A binder at this site has to cover a surface of mixed chemistry: mostly β-strand, with tyrosine rings and aliphatic side chains among lysines and aspartates. Burying nonpolar groups is generally favorable, but burying a polar group without a partner carries a cost.

The target is a DpnD/PcfM-like protein from Butyrivibrio: MATAKVNAKIELQFGDKAINEEQLISMAKNAYGKKDIKNLDIYVKPEESKAYYVVNNDITGNFDL

The starting binder is an antibody Fv: VH: DVKLVESGGGLVKLGGSLKLSCAASGFTFSHALMSWVRQTPEKRLELVAVIEAVGGDAYYPDTVKGRFTISRDNAQNTLYLQMSSLKSEDTALYYCARIVYKVGFAMGYWGQGTTLTVSS VL: DVVMTQTPLSLPVSLGDQASISCRSSQSLDHSFRGTSLHWYLQKPGQSPKLLIYKASNRASGVPDRFSGSGSGTDFTLKISRVEAEDLGVYFCSQSDMPTTTFGGGTKLEIK

The two are predicted to dock like this:
Amino acid sequence: MATAKVNAKIELQFGDKAINEEQLISMAKNAYGKKDIKNLDIYVKPEESKAYYVVNNDITGNFDL
Amino acid sequence: DVKLVESGGGLVKLGGSLKLSCAASGFTFSHALMSWVRQTPEKRLELVAVIEAVGGDAYYPDTVKGRFTISRDNAQNTLYLQMSSLKSEDTALYYCARIVYKVGFAMGYWGQGTTLTVSS
Amino acid sequence: DVVMTQTPLSLPVSLGDQASISCRSSQSLDHSFRGTSLHWYLQKPGQSPKLLIYKASNRASGVPDRFSGSGSGTDFTLKISRVEAEDLGVYFCSQSDMPTTTFGGGTKLEIK
Repeated sequence: MATAKVNAKIELQFGDKAINEEQLISMAKNAYGKKDIKNLDIYVKPEESKAYYVVNNDITGNFDL
Repeated sequence: DVKLVESGGGLVKLGGSLKLSCAASGFTFSHALMSWVRQTPEKRLELVAVIEAVGGDAYYPDTVKGRFTISRDNAQNTLYLQMSSLKSEDTALYYCARIVYKVGFAMGYWGQGTTLTVSS
Repeated sequence: DVVMTQTPLSLPVSLGDQASISCRSSQSLDHSFRGTSLHWYLQKPGQSPKLLIYKASNRASGVPDRFSGSGSGTDFTLKISRVEAEDLGVYFCSQSDMPTTTFGGGTKLEIK
């Protein structure tokens, strides 16, 4: 166990959905479709039922939640 | 140098249609988040449409949703705005703008604009 | 939608004066890893808007250091330490939250 850091699990719950970080990353990778990801930002917008991503500080896209 | 050049503006009657174009150069267009912004006669700036690089999904504010369609041709480095059911409120100077991640999704580059006038 | 409110609408100045323009947002523009999503544009007479300040306080390329931006949360300020003739025009603040951008109503900086 890490004595200086918290081990954490995050789950977003909204409407009838529950989505964790690993699922969001997997969904973004699938939507992007290429294997050249070095950086990935994900912006989740539950009110739109969408998330938006930025790959390698450059390429943007989105996916449905 | 980034260059954005709009064209296709003109005088159109109420209820008419018009398609604007924006020729892009000096950057990797197929990676870019692109937008249309209009400036009304009162000089207010309003976002009109945004198009993603991947997937081609678009965003529209309610004022134009259902009437305007943003699209892109990555092979020709060209952004488009198809406008229909035009209203007097659509009279404006229309700018093509590139939204840039590295400056916080600010509109880092703007074209010179093309004017749409909607007459009765 | 995030509403952006600029004051004043018109700011008459003499050359060499300090100018100060306020922008207020209807909700916080602070982000944990993107920084503050508040930007400033200058539209000089007869020109298109040009990015001046991004993320509240960062000058865009080529912008002189007499321009400074500050603020966080919902309250932001653009200052010009010594106004020059080339600074005249309309200043717009904006917020960016992908995919949206909304603009303030503009502040016209003019000689008087």

HC and LC mark the binder's heavy and light chains, each numbered sequentially rather than by an antibody scheme. All structures here are computed, so every effect on binding is a prediction, not a measurement. Each variant is made from the best design so far and compared with it.

Q: By your best estimate, do HC Val54 to Ile and HC Phe105 to Tyr together strengthen, weaken or preserve binding?

A: They weaken it, by this estimate. HC Val54 shared a backbone hydrogen bond with target Thr60, and HC Phe105 lay against target Tyr43 and Val54. The variant cannot be placed reliably, so the contacts offer no explanation. The starting design stays.

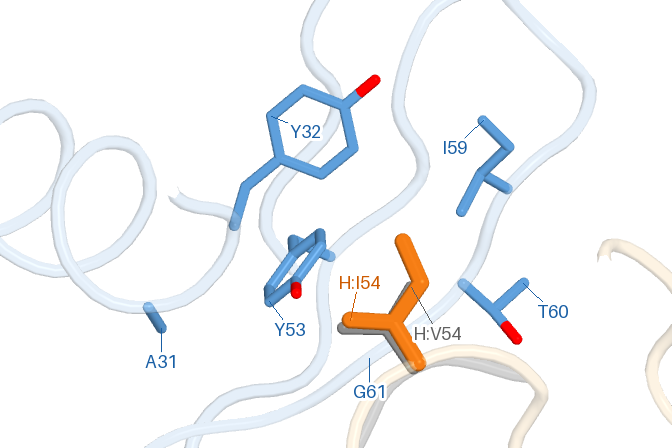
HC Val54 to Ile, laid onto the earlier pose near target Tyr32, Ile59 and Thr60, with the old side chain gray, the new one orange and target residues blue. The close-ups each come from a single predicted structure, whose polar contacts are dashed; the text goes by what most predictions agree on, which may be fewer bonds.

Q: If you tried HC Glu52 to Phe, what would you anticipate?

A: A large predicted improvement. The glutamate touched target Tyr52 and Gly61 and hydrogen-bonded to Thr60. Phenylalanine rests against all three, although HC Asp57 loses a hydrogen bond to target Asn62. A ring probably covers this uncharged patch better than a carboxylate, which is costly to strip of water. This becomes the best design so far.

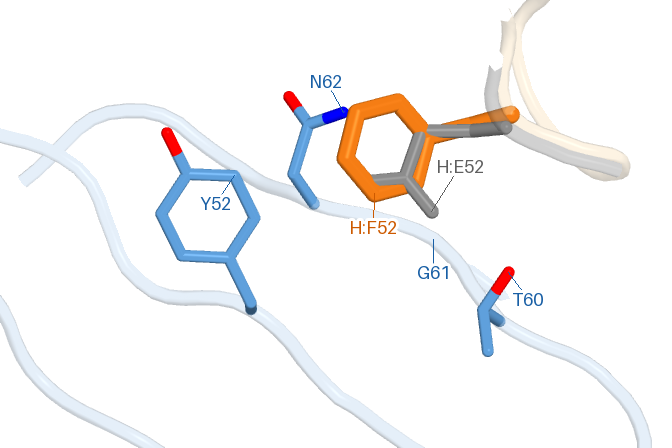
HC Glu52 to Phe beside target Tyr52, Thr60 and Gly61.

Q: Briefly: HC Tyr101 to Asn with LC Asp97 to Gln, and binding?

A: The model says they impair it. The tyrosine hydrogen-bonded to target Asp41 and Asn57 and covered Val54 and Asn57; the shorter asparagine only grazes the latter pair. Neutral glutamine gives up the aspartate's salt bridge and backbone hydrogen bond with target Lys45. Either loss could matter, and both mutations are dropped.

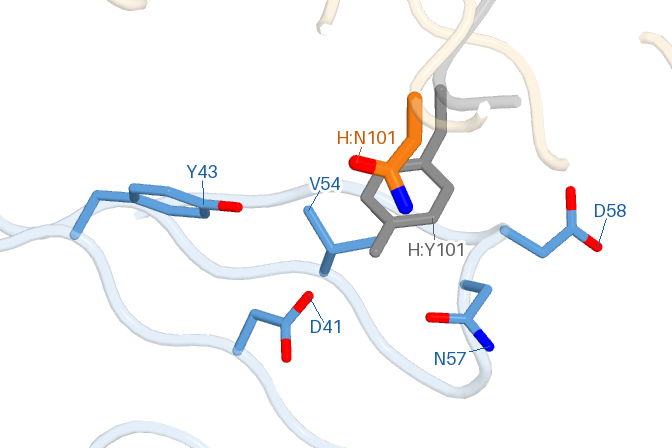
HC Tyr101 to Asn near target Asp41, Val54 and Asn57.

Q: Before I order LC Arg34 to Tyr with LC Pro99 to Met, do they hurt binding?

A: Yes, predicted binding suffers. The new tyrosine keeps the arginine's contact with target Tyr43, and methionine reaches target Glu48 as well as Tyr52. However, LC Asp97 and Met98 lose their backbone hydrogen bonds to target Lys45. Proline restricts backbone motion, so removing it may loosen this loop. Neither mutation is kept.

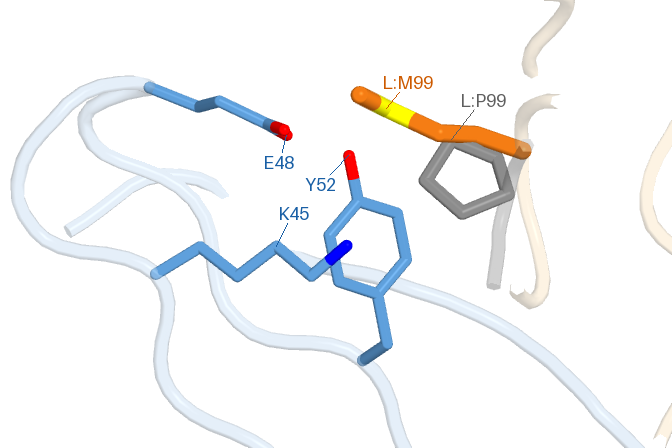
LC Pro99 to Met near target Lys45, Glu48 and Tyr52.

Q: For my report, what is the expected effect of HC Phe52 to Asn?

A: It is expected to diminish binding greatly. The ring covered target Tyr52, Thr60 and Gly61, and with asparagine no dependable arrangement emerges. A short, polar amide probably leaves that patch unfilled. Phenylalanine stays.

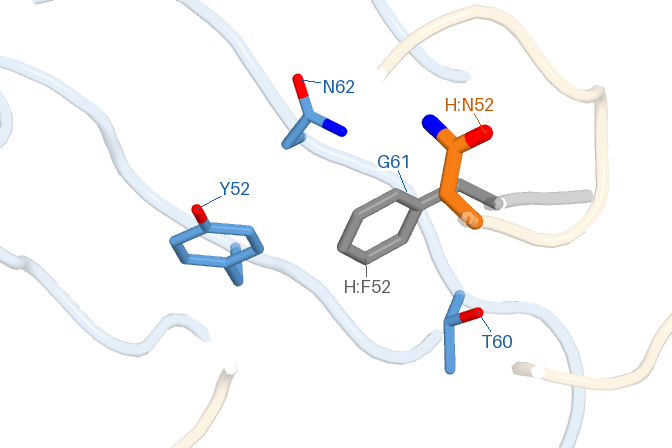
HC Phe52 to Asn by target Tyr52, Thr60 and Gly61.

Q: Is HC Phe52 to Ser harmful or helpful to the complex?

A: Very harmful, as modeled. Serine offers even less surface in place of the ring, and the binder's placement is again uncertain. The starting glutamate did support a defined complex, so length may matter here alongside nonpolar character. Serine is discarded.

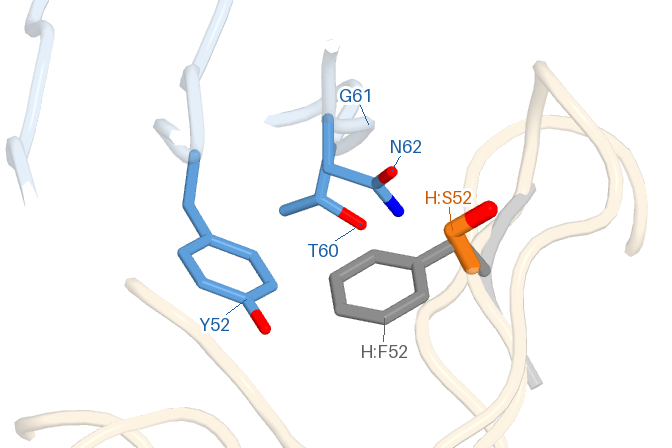
HC Phe52 to Ser by target Tyr52, Thr60 and Gly61.

Q: Would you estimate that HC Phe52 to Glu with LC Met98 to Leu strengthens, weakens or preserves binding?

A: The pair is predicted to weaken it. Of the ring's partners, glutamate retains only target Gly61. Leucine keeps methionine's contact with target Tyr52 and its backbone bond to Lys45, but loses Tyr43. Reduced coverage is a plausible cause, and the best design so far stands.

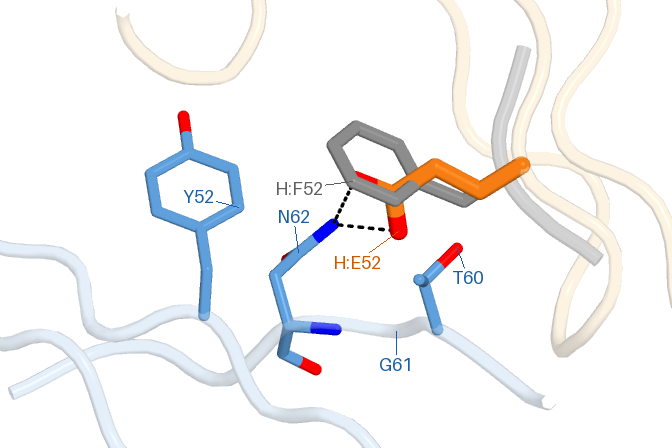
HC Phe52 to Glu near target Tyr52, Thr60 and Gly61.

Q: What would you anticipate from LC Arg34 to Tyr with LC Met98 to Arg?

A: A steep decline in predicted binding. Both original residues touched target Tyr43, and the variant has no trustworthy placement. Tyrosine at LC 34 allowed a defined complex earlier, so suspicion falls on the new arginine, which would put positive charge near target Lys45. That is only an inference, and both mutations are dropped.

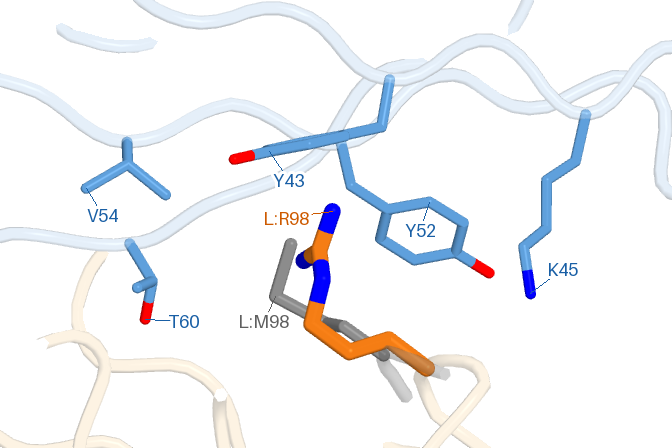
LC Met98 to Arg near target Tyr43, Lys45 and Tyr52.

Q: In short: HC Leu33 to Ile with LC Arg34 to Ser, and binding?

A: They impair it badly, by prediction. The leucine only brushed target Thr60, while the arginine leaned on target Tyr43. Serine has little reach and isoleucine branches close to the backbone, but without a credible complex the cause remains open. Neither is retained.

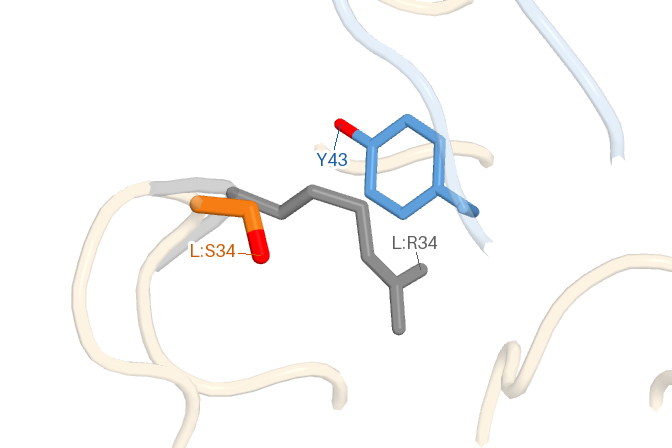
LC Arg34 to Ser near target Tyr43.

Q: Before HC Tyr101 to Trp and LC Asp97 to Ala go on the order sheet, do they hurt binding?

A: Yes, binding suffers in the model. Tryptophan still covers target Val54 and Asn57 but lacks the tyrosine's hydrogen bonds. Alanine loses both the salt bridge and the backbone bond to target Lys45. Both variants that neutralize LC Asp97 fare worse, suggesting its charge helps, though neither isolates it. The pair is set aside.

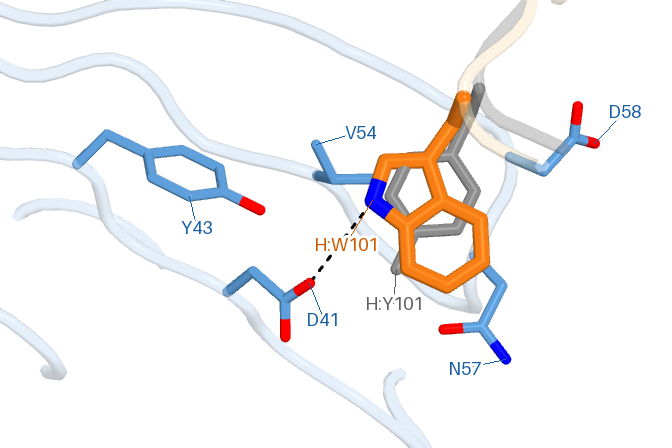
HC Tyr101 to Trp near target Asp41, Val54 and Asn57.

Q: A short answer, please: what is the expected effect of HC Tyr101 to Phe with LC Met98 to Tyr?

A: They are expected to enhance binding. Phenylalanine gives up the hydrogen bonds to target Asp41 and Asn57 but still covers Val54 and Asn57. The LC tyrosine preserves methionine's contacts, extends to target Val54 and Thr60, and hydrogen-bonds to the backbone of target Tyr53. HC Leu33 and Ala53 also engage target Thr60. The broader coverage may explain the gain, though neither mutation is tested alone. Both carry forward.

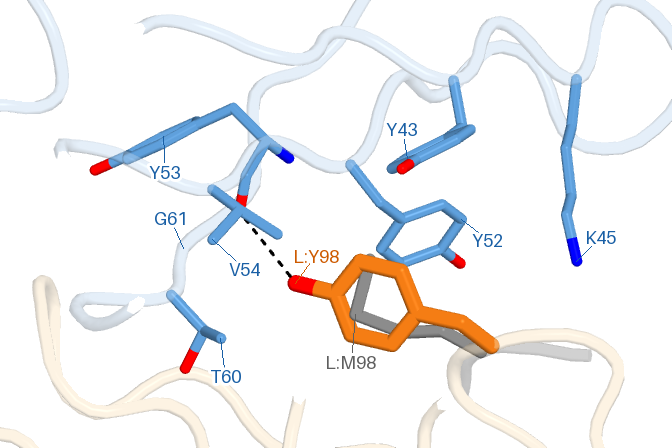
LC Met98 to Tyr among target Tyr43, Tyr52, Tyr53, Val54 and Thr60.

Q: Are LC His31 to Asn and LC Ala60 to Leu together harmful or helpful?

A: Helpful, according to the prediction. Neither position touches the target consistently, before or after. Meanwhile, LC Arg34 trades its contact with target Tyr43 for a salt bridge to target Asp41. The effect may be indirect, and the contacts do not reveal which mutation causes it. Both join the best design so far.

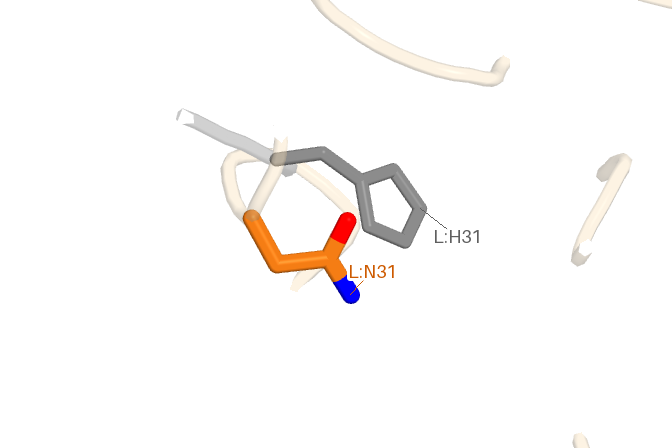
LC His31 to Asn, with no target residue close enough to draw.

Q: What is your estimate for HC Phe101 to Leu with HC Phe105 to Pro: stronger, weaker or unchanged binding?

A: Much weaker, by this estimate. Leucine keeps target Val54 but exchanges Asn57 for Asp58 and Thr60. Proline makes no lasting contact where the ring covered target Tyr43 and Val54, and it may also distort the loop. Both phenylalanines stay.

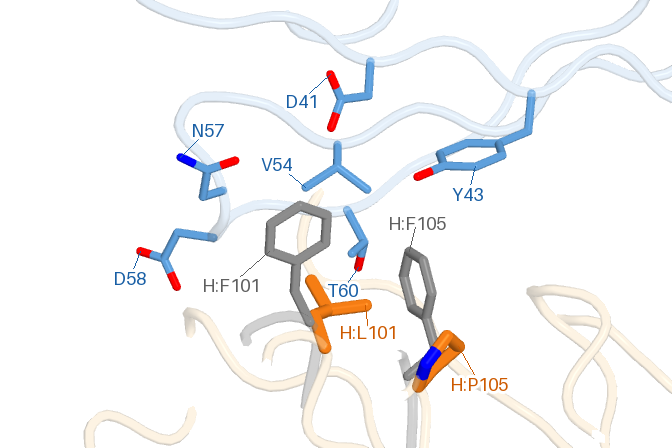
HC Phe101 to Leu and HC Phe105 to Pro near target Tyr43, Val54 and Asn57.

Q: If you tried HC Phe105 to Asn with LC Asp97 to Glu, what would you anticipate?

A: A large predicted decline. The originals engaged target Tyr43, Val54 and Lys45, and the variant's position is unresolved. Asparagine removes a ring from a nonpolar patch, while glutamate keeps the charge but lengthens its tether. Either could contribute, and neither is kept.

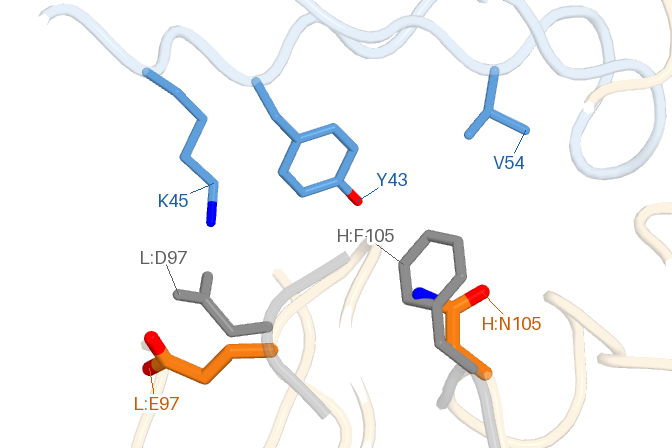
HC Phe105 to Asn and LC Asp97 to Glu near target Tyr43, Lys45 and Val54.

Q: Briefly: HC His31 to Glu with LC Tyr98 to Leu, and binding?

A: They severely impair modeled binding. The histidine hydrogen-bonded to target Asp58, which glutamate might repel. Leucine lacks the tyrosine's reach and the hydroxyl suited to the backbone of target Tyr53. No reliable complex is available to check either idea, and both mutations are dropped.

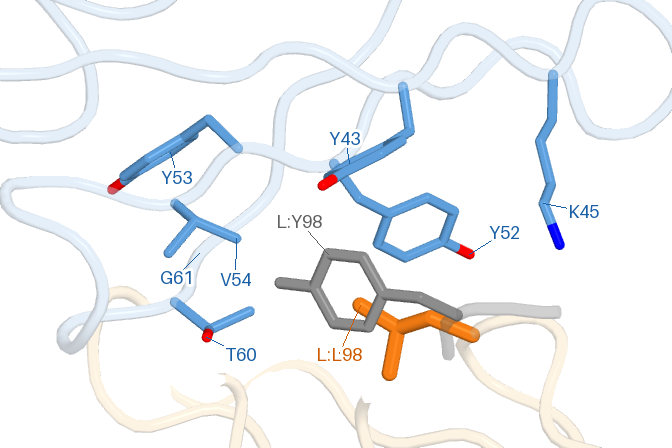
LC Tyr98 to Leu near target Tyr43, Tyr52 and Tyr53.

Q: Before I order HC Gly56 to Ser, does it hurt binding?

A: No, it is predicted to be essentially neutral. Glycine only skims target Asn62, and serine makes no persistent contact. This position seems peripheral, and glycine stays.

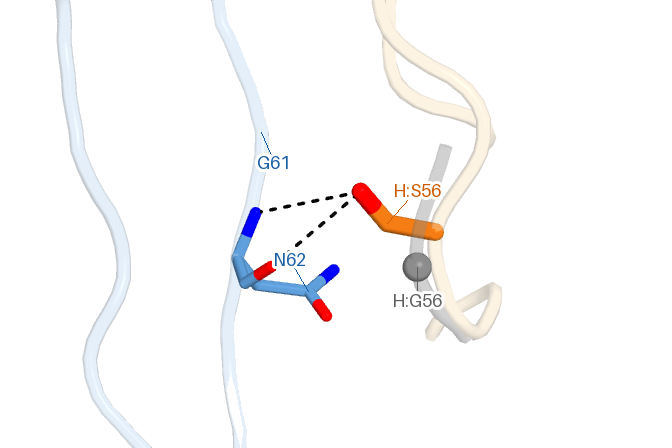
HC Gly56 to Ser near target Gly61 and Asn62.

Q: For my report, what effect is expected from HC Phe101 to Tyr with LC Tyr98 to Leu?

A: They are expected to diminish binding sharply. The HC tyrosine regains hydrogen bonds to target Asp41 and Asn57, but the LC leucine loses target Tyr43, Val54, Thr60 and the bond to Tyr53. HC Asp57 also loses its salt bridge to target Lys50. The restored bonds apparently cannot offset these losses, so neither mutation is kept.

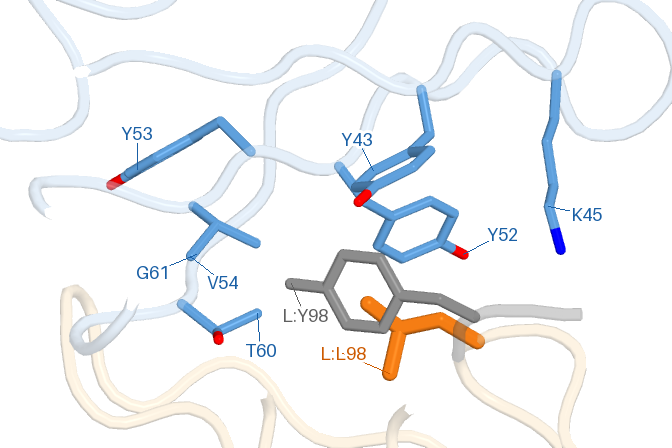
LC Tyr98 to Leu among target Tyr43, Tyr52, Tyr53, Val54 and Thr60.

The best design overall carries HC Glu52 to Phe, HC Tyr101 to Phe, LC His31 to Asn, LC Ala60 to Leu and LC Met98 to Tyr. Its interface is modeled with confidence, and its predicted binding is far better than at the start.

Its sequence is: VH: DVKLVESGGGLVKLGGSLKLSCAASGFTFSHALMSWVRQTPEKRLELVAVIFAVGGDAYYPDTVKGRFTISRDNAQNTLYLQMSSLKSEDTALYYCARIVFKVGFAMGYWGQGTTLTVSS VL: DVVMTQTPLSLPVSLGDQASISCRSSQSLDNSFRGTSLHWYLQKPGQSPKLLIYKASNRLSGVPDRFSGSGSGTDFTLKISRVEAEDLGVYFCSQSDYPTTTFGGGTKLEIK

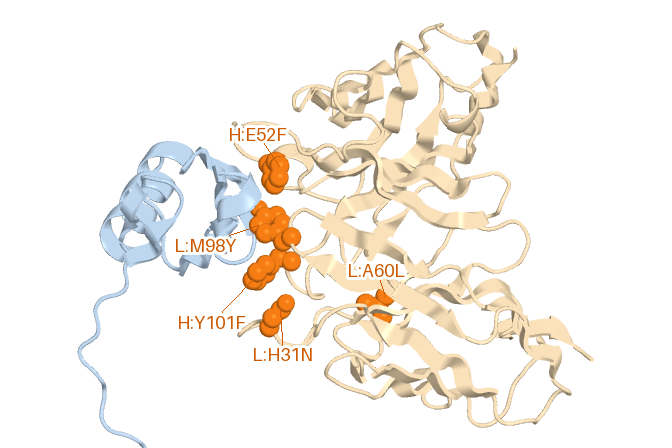
The whole final complex, with the target pale blue, the binder pale orange and side chains that differ from the start as orange spheres.

The predictions favor aromatic coverage of this target's strands. The clearest case is phenylalanine at HC 52, over target Tyr52, Thr60 and Gly61. Evidence from paired mutations supports tyrosine at LC 98, spanning target Tyr43, Tyr52, Val54 and Thr60 while bonding to the Tyr53 backbone, and phenylalanines at HC 101 and 105 around target Val54.

Around these rings, the favored design supplies complementary polar partners: LC Asp97 for target Lys45, HC Asp57 for target Lys50, LC Arg34 for target Asp41 and HC His31 for target Asp58. Backbone hydrogen bonds tie HC Ala53 and Val54 to target Thr60, and LC Pro99 rests on target Tyr52.

Above all, the predictions argue against short polar residues at HC 52. More tentatively, they discourage shrinking the other rings, neutralizing LC Asp97, replacing LC Pro99, or placing like charges beside target Lys45 and Asp58.